Engineer: The target is an Archease domain-containing protein from Panagrolaimomorpha.

Target sequence: MSDDCPPIPSKKYEYLDHPADVQLHAWGANISEALEQLVIAMYGYITDEIDTVEPVYSMDASVSDCADVESMVFHILDEMLFLFNAEPFFIGRVARVLDYNAETHSVSMRAWGESFDKNRHPVGTEIKAITYSNMQVRNEEDGSVHIYVIVDI

Starting binder: NERIRRQIVRAQEALALLESFRDDIAGGRLEERLKRGDGRNQRAYAKHPDERLVEMADYNIGLFKEAIAQLKAQ

Computed backbone of the complex, before any changes:
Amino acid sequence: MSDDCPPIPSKKYEYLDHPADVQLHAWGANISEALEQLVIAMYGYITDEIDTVEPVYSMDASVSDCADVESMVFHILDEMLFLFNAEPFFIGRVARVLDYNAETHSVSMRAWGESFDKNRHPVGTEIKAITYSNMQVRNEEDGSVHIYVIVDI
Amino acid sequence: NERIRRQIVRAQEALALLESFRDDIAGGRLEERLKRGDGRNQRAYAKHPDERLVEMADYNIGLFKEAIAQLKAQ
Repeated sequence: MSDDCPPIPSKKYEYLDHPADVQLHAWGANISEALEQLVIAMYGYITDEIDTVEPVYSMDASVSDCADVESMVFHILDEMLFLFNAEPFFIGRVARVLDYNAETHSVSMRAWGESFDKNRHPVGTEIKAITYSNMQVRNEEDGSVHIYVIVDI
Repeated sequence: NERIRRQIVRAQEALALLESFRDDIAGGRLEERLKRGDGRNQRAYAKHPDERLVEMADYNIGLFKEAIAQLKAQ
């Protein structure tokens, strides 16, 4: 990976209990940072040890003209999940929003990582689908943004 | 130095996989390719029409080639 990979950010995500699935909770100073953290939260559930993922190369994903902010969150996370499930089976360590348009609910993102390798990356839990169940995008009084997404495992 | 060399090899292997996938889709061979894999790949690729899959792959292939060139220049 080139030297254009951003520094690894502090962790601003957690996993919340759910009876049959898991709820991803990510946050940031704005929606872009919250999305960046959400993407890594998803990949960090797929492997037990996200720190084993090296930022060797990068991949981009984008969605445009989504119906609302929740739809945008659903679809961009689903595109990142697609990158894991399609060749070359990408798993990301760091993610960045390249462009965000609040009026059209469009976002493009880049993630730095590598191809998933079960001999190098401890296998965590398969994520079968992103869901809209209890999805929340909350704008807090301090300007921070919190995103909650339940994923089907 | 050895770490960078290993990273270049892994990036080249990933690029080869993505190029092979892209070529099979563009050539109408996706179904044939998926018969040799597991069901996970089939479900993932069904999320997008073939033309979109090729477009996404071509874009990311470009990024791969730039990243590999930068690593080799270091």

Analyst: All structures and changes in binding discussed here are computed, not measured.

Engineer: What does the binder substitution D38→S do?

Analyst: Predicted affinity increases greatly, making this variant the working design. Neither residue at this loop position holds a target contact, so the effect is probably indirect. Binder N41 gains hydrogen bonds to the target's E87 and N85 backbone, while binder R33 loses its salt bridge to E87.

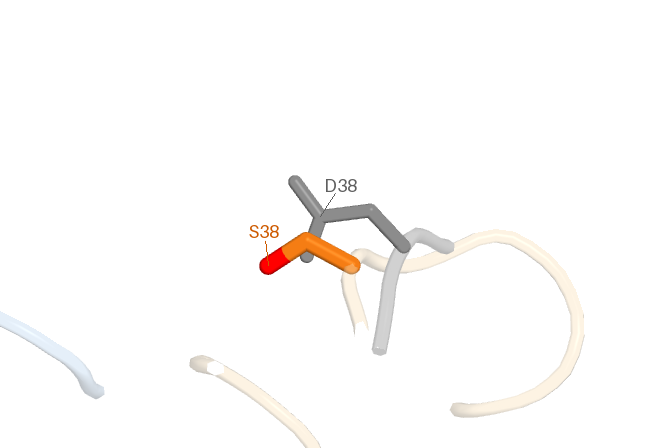
D38→S is shown with the old side chain gray and the new orange; target residues, blue in other close-ups, are too distant to appear. The close-ups each come from a single predicted structure, whose polar contacts are dashed; the discussion ignores those that don't recur across predictions.

Engineer: And Q7→R/F21→M/A44→Q?

Analyst: Predicted affinity decreases. On helix 1, R7 forms a salt bridge with target E54. On helix 3, however, Q44 loses alanine's contact with target F82, and binder R40 leaves target N85 and E126. Glutamine may crowd this patch, but its effect is not isolated.

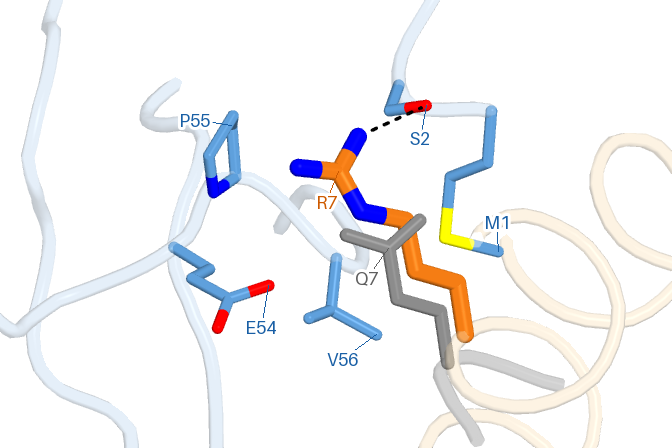
Q7→R is shown near target S2, E54 and V56.

Engineer: What about Q7→E/R40→Q/N60→H?

Analyst: Predicted affinity is about the same, so the working design stays. Binder E7 hydrogen-bonds to target S2 instead of M1 and E54, and Q40 to the target's I127 backbone instead of N85. H60 preserves the bond to target D60's backbone. These exchanges may balance out.

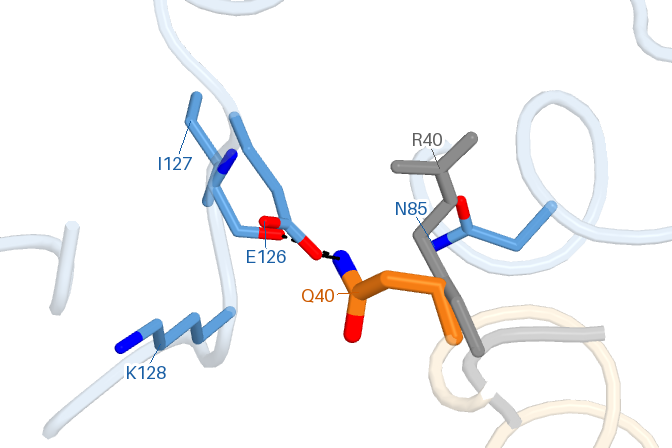
R40→Q appears beside target N85, E126 and I127.

Engineer: How does Y45→R on helix 3 fare?

Analyst: It is predicted to destabilize the complex. Tyrosine rests against target A86 and hydrogen-bonds to the backbone and side chain of target E87. Arginine holds no lasting contact despite the nearby acid, suggesting that the ring's shape and hydroxyl matter more than complementary charge.

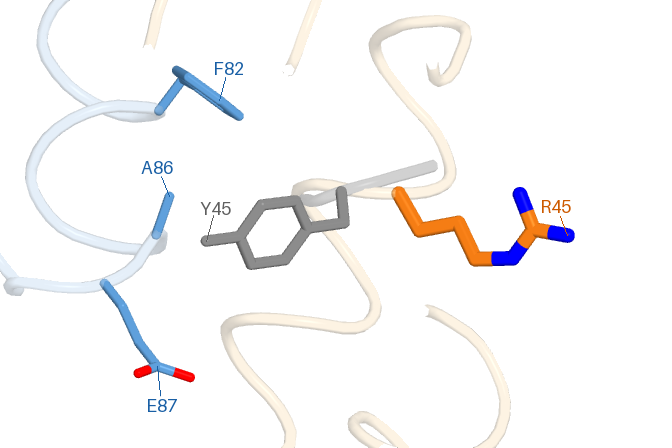
Y45→R is drawn with target F82, A86 and E87.

Engineer: And H48→Y, in the following loop?

Analyst: That gives a predicted loss, which the local contacts do not explain. Like histidine, tyrosine hydrogen-bonds to target E79 and touches F82. Binder R40 and N41 lose hydrogen bonds to target N85 and E87, so the larger ring may shift helix 3.

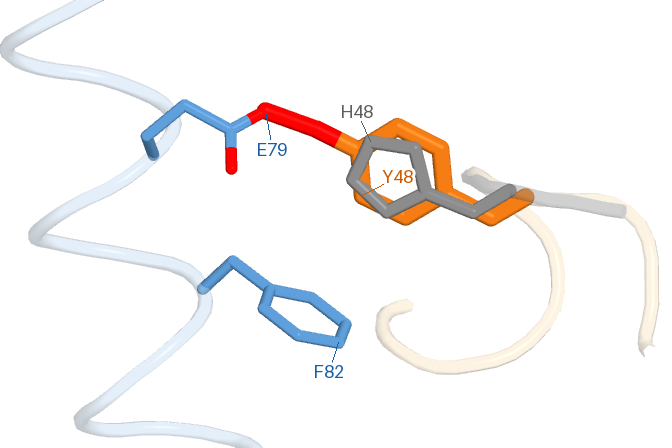
H48→Y is shown with target E79 and F82.

Engineer: What happens with N41→R/L63→R/Q70→E?

Analyst: Predicted affinity is far lower. Binder R41 and R63 form salt bridges with target E87 and D60, but N41's hydrogen bonds disappear, as does binder Y45's bond to the E87 backbone. R63 also approaches the positive target R110, and E70 the negative target D4. Lost bonds and repulsion plausibly outweigh the new bridges.

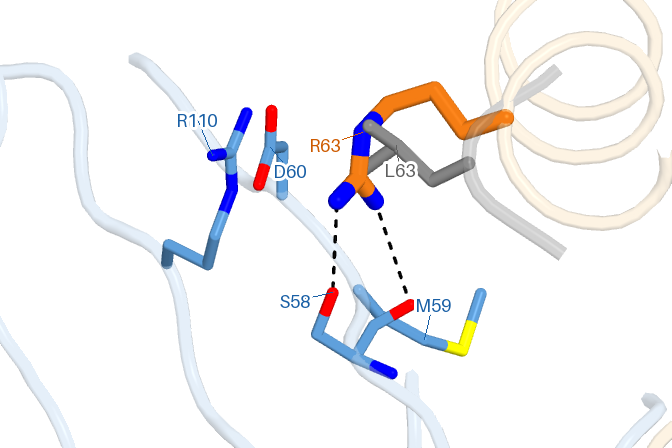
L63→R appears among target S58, M59, D60 and R110.

Engineer: How about G37→L/Y59→H/F64→I?

Analyst: This is a predicted gain, and all three join the working design. Loop residue L37 just grazes target E87. On helix 4, H59 keeps tyrosine's hydrogen bond to target D60, while I64 retains target Y57 but loses M59 and P88. Binder L63 and L71 pick up target S58 and M1. The helix may settle better, though no substitution can be credited alone.

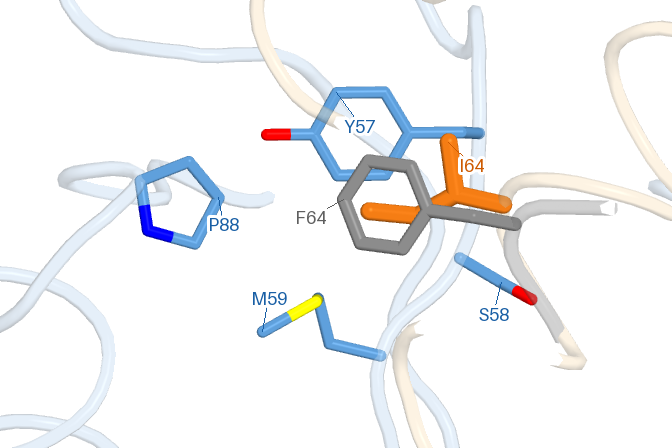
F64→I is drawn beside target Y57, M59 and P88.

Engineer: What does R40→G/A44→K/M56→W do?

Analyst: Predicted affinity decreases. Binder W56 adds target L83 to its F82 contact, and K44 touches target F82 instead of N85. But glycine gives up R40's hold on target N85 and E126, and binder Y45 loses its hydrogen bonds to target E87. Glycine might also loosen helix 3.

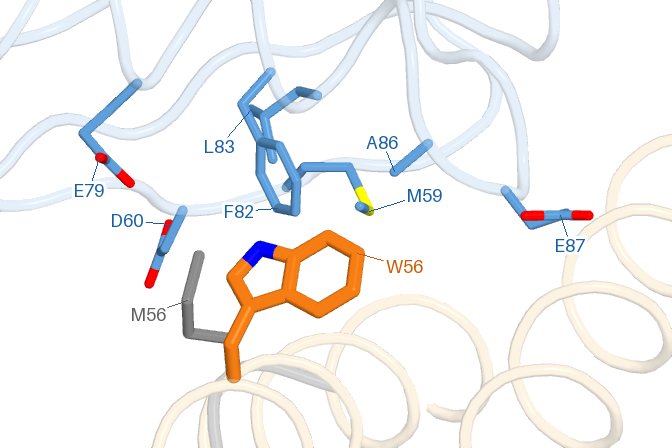
M56→W is shown near target F82 and L83.

Engineer: And F21→A on helix 1?

Analyst: It is predicted to stabilize the complex and enters the working design. Both residues touch target E87, so the contacts offer no explanation. Perhaps a small side chain fits beside that acid more easily than a bulky hydrophobic ring.

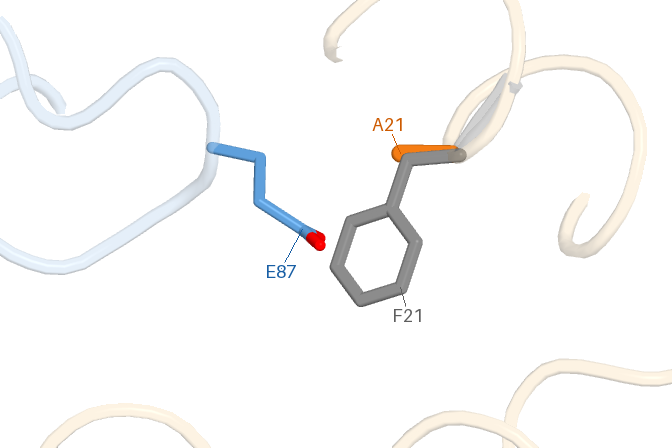
F21→A appears next to target E87.

Engineer: What comes of A14→M/M56→I/H59→R?

Analyst: Predicted affinity holds steady, and the variant is set aside. Binder M14 keeps target P88 while trading Y57 for S115, and I56 still meets target F82. R59 forms a salt bridge with target D60, possibly offset by repulsion from target R110.

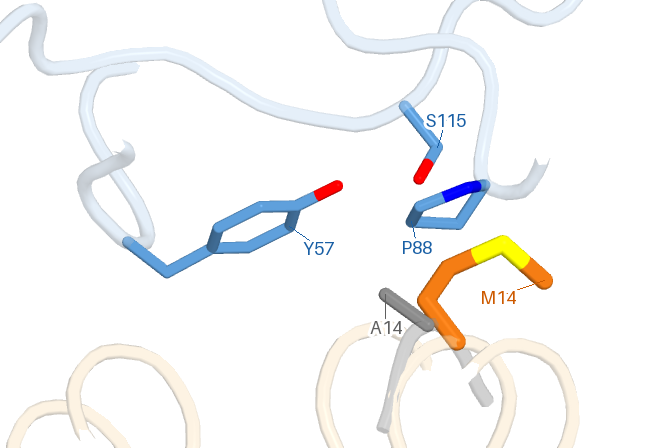
A14→M is drawn with target Y57, P88 and S115.

Engineer: And N60→Q/A67→R/Q70→E, all on helix 4?

Analyst: There is no clear predicted change, so none is kept. Binder Q60 maintains the bond to target D60's backbone. R67 adds a salt bridge to target D4 and a hydrogen bond to target V56's backbone. E70 bonds to target D3's backbone but brings negative charge near D4, which may cancel any benefit.

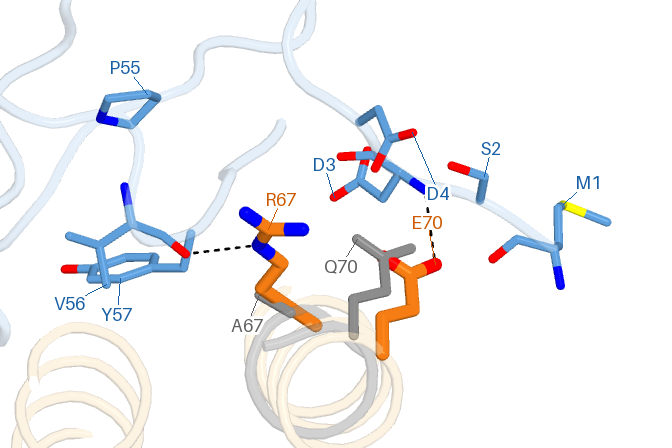
A67→R and Q70→E are shown near target D3, D4, V56 and Y57.

Engineer: How does A14→K/K47→D/L53→R compare?

Analyst: Predicted affinity is lower. Binder K14 reaches target S115 but abandons Y57 and P88, and the charge reversal at 47 removes a salt bridge to target D78. R53 keeps target F82 and pairs with E79, apparently without making up the difference.

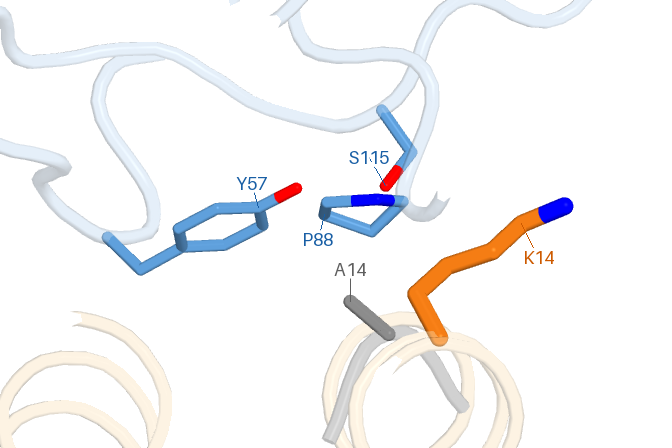
A14→K appears with target Y57, P88 and S115.

Engineer: What about L17→S/N41→R/L63→Q?

Analyst: The prediction is essentially neutral, leaving the working design as it is. Binder S17 loses most of leucine's contact with target E87, P88 and F89. R41 exchanges a bond to target N85's backbone for contact with F89, while Q63 hydrogen-bonds to target S58. Since R41 is tolerated here, it seems unlikely to explain the earlier large loss alone.

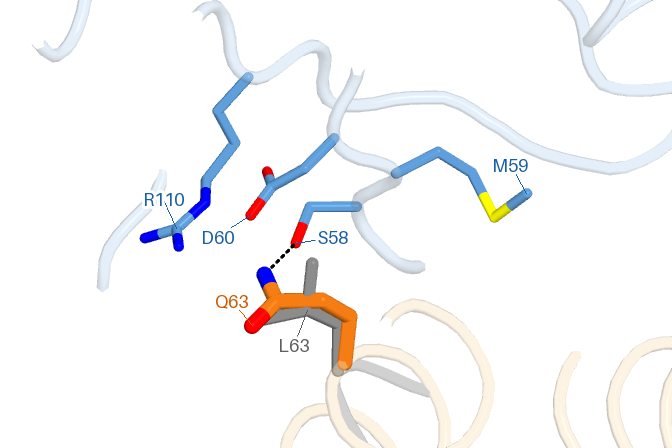
L63→Q is drawn among target S58, M59, D60 and R110.

Engineer: And Q7→L/L17→S/Q70→R?

Analyst: Predicted affinity hardly moves, and these are not carried forward. Binder L7 stays against target V56 but cannot hydrogen-bond to E54, and S17 again sheds packing. A new salt bridge from R70 to target D4 may compensate.

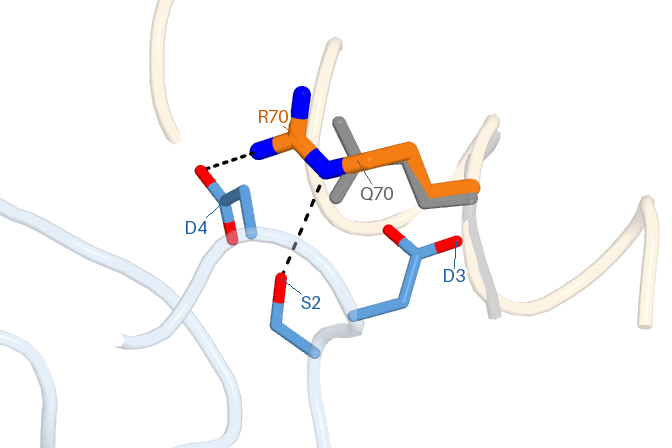
Q70→R is shown beside target S2, D3 and D4.

Engineer: What does R3→N on helix 1 do?

Analyst: Predicted affinity is similar, so R3 stays. Asparagine loses the salt bridge to target E54 and only brushes it. That bridge may be dispensable because binder Q7 and R10 also engage this acid.

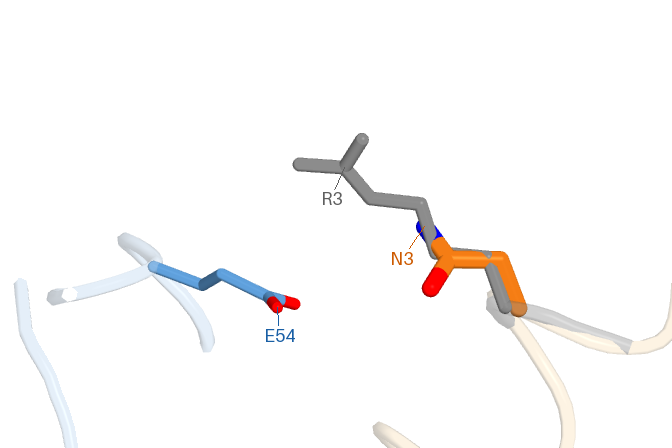
R3→N appears near target E54.

Engineer: And I64→V?

Analyst: It leaves predicted affinity level, and I64 remains. Valine still lies against target Y57, suggesting that either branched hydrophobic side chain is enough.

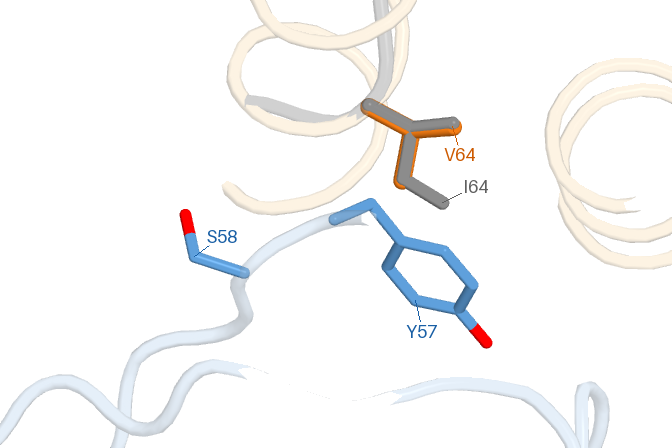
I64→V is drawn with target Y57 and S58.

Engineer: How does R10→Q fare?

Analyst: Predicted affinity is practically unchanged, so R10 is retained. Glutamine gives up salt bridges to target E54 and E114 but removes a positive charge beside target R120. Binder R6 now pairs with E54, also near R120, and may stand in for R10.

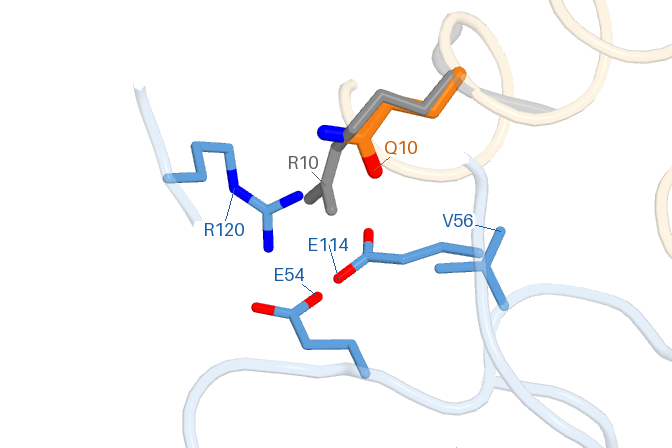
R10→Q is shown among target E54, V56, E114 and R120.

Engineer: Which design ranks best overall?

Analyst: The one carrying F21→A/G37→L/D38→S/Y59→H/F64→I, with a confidently modelled interface and far higher predicted affinity than the start.

Final sequence: NERIRRQIVRAQEALALLESARDDIAGGRLEERLKRLSGRNQRAYAKHPDERLVEMADHNIGLIKEAIAQLKAQ

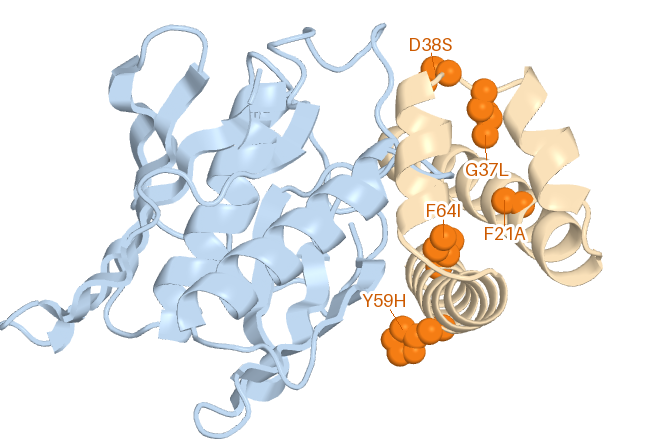
The final complex has the target pale blue, the binder pale orange and side chains differing from the start as orange spheres.

Engineer: What does this target want from a binder?

Analyst: The predictions most directly favor tyrosine at binder 45, bonding to target E87, histidine at 48, beside target E79 and F82, serine at 38 and alanine at 21. Combined variants suggest keeping binder R40 and K47 opposite target E126 and D78, and a small residue at 44. Hydrophobic side chains at binder 53 and 56 cover target F82, those at 14 and 18 meet target P88, and isoleucine or valine at 64 suits target Y57. The arginines at binder 3 and 10 each appear dispensable.

The predictions argue against arginine at 45 and tyrosine at 48 and, less directly, against glycine at 40, acid at 47, or combining like charges beside target R110 and D4. They favor preserving the fit and hydrogen bonds of helix 3 over adding salt bridges.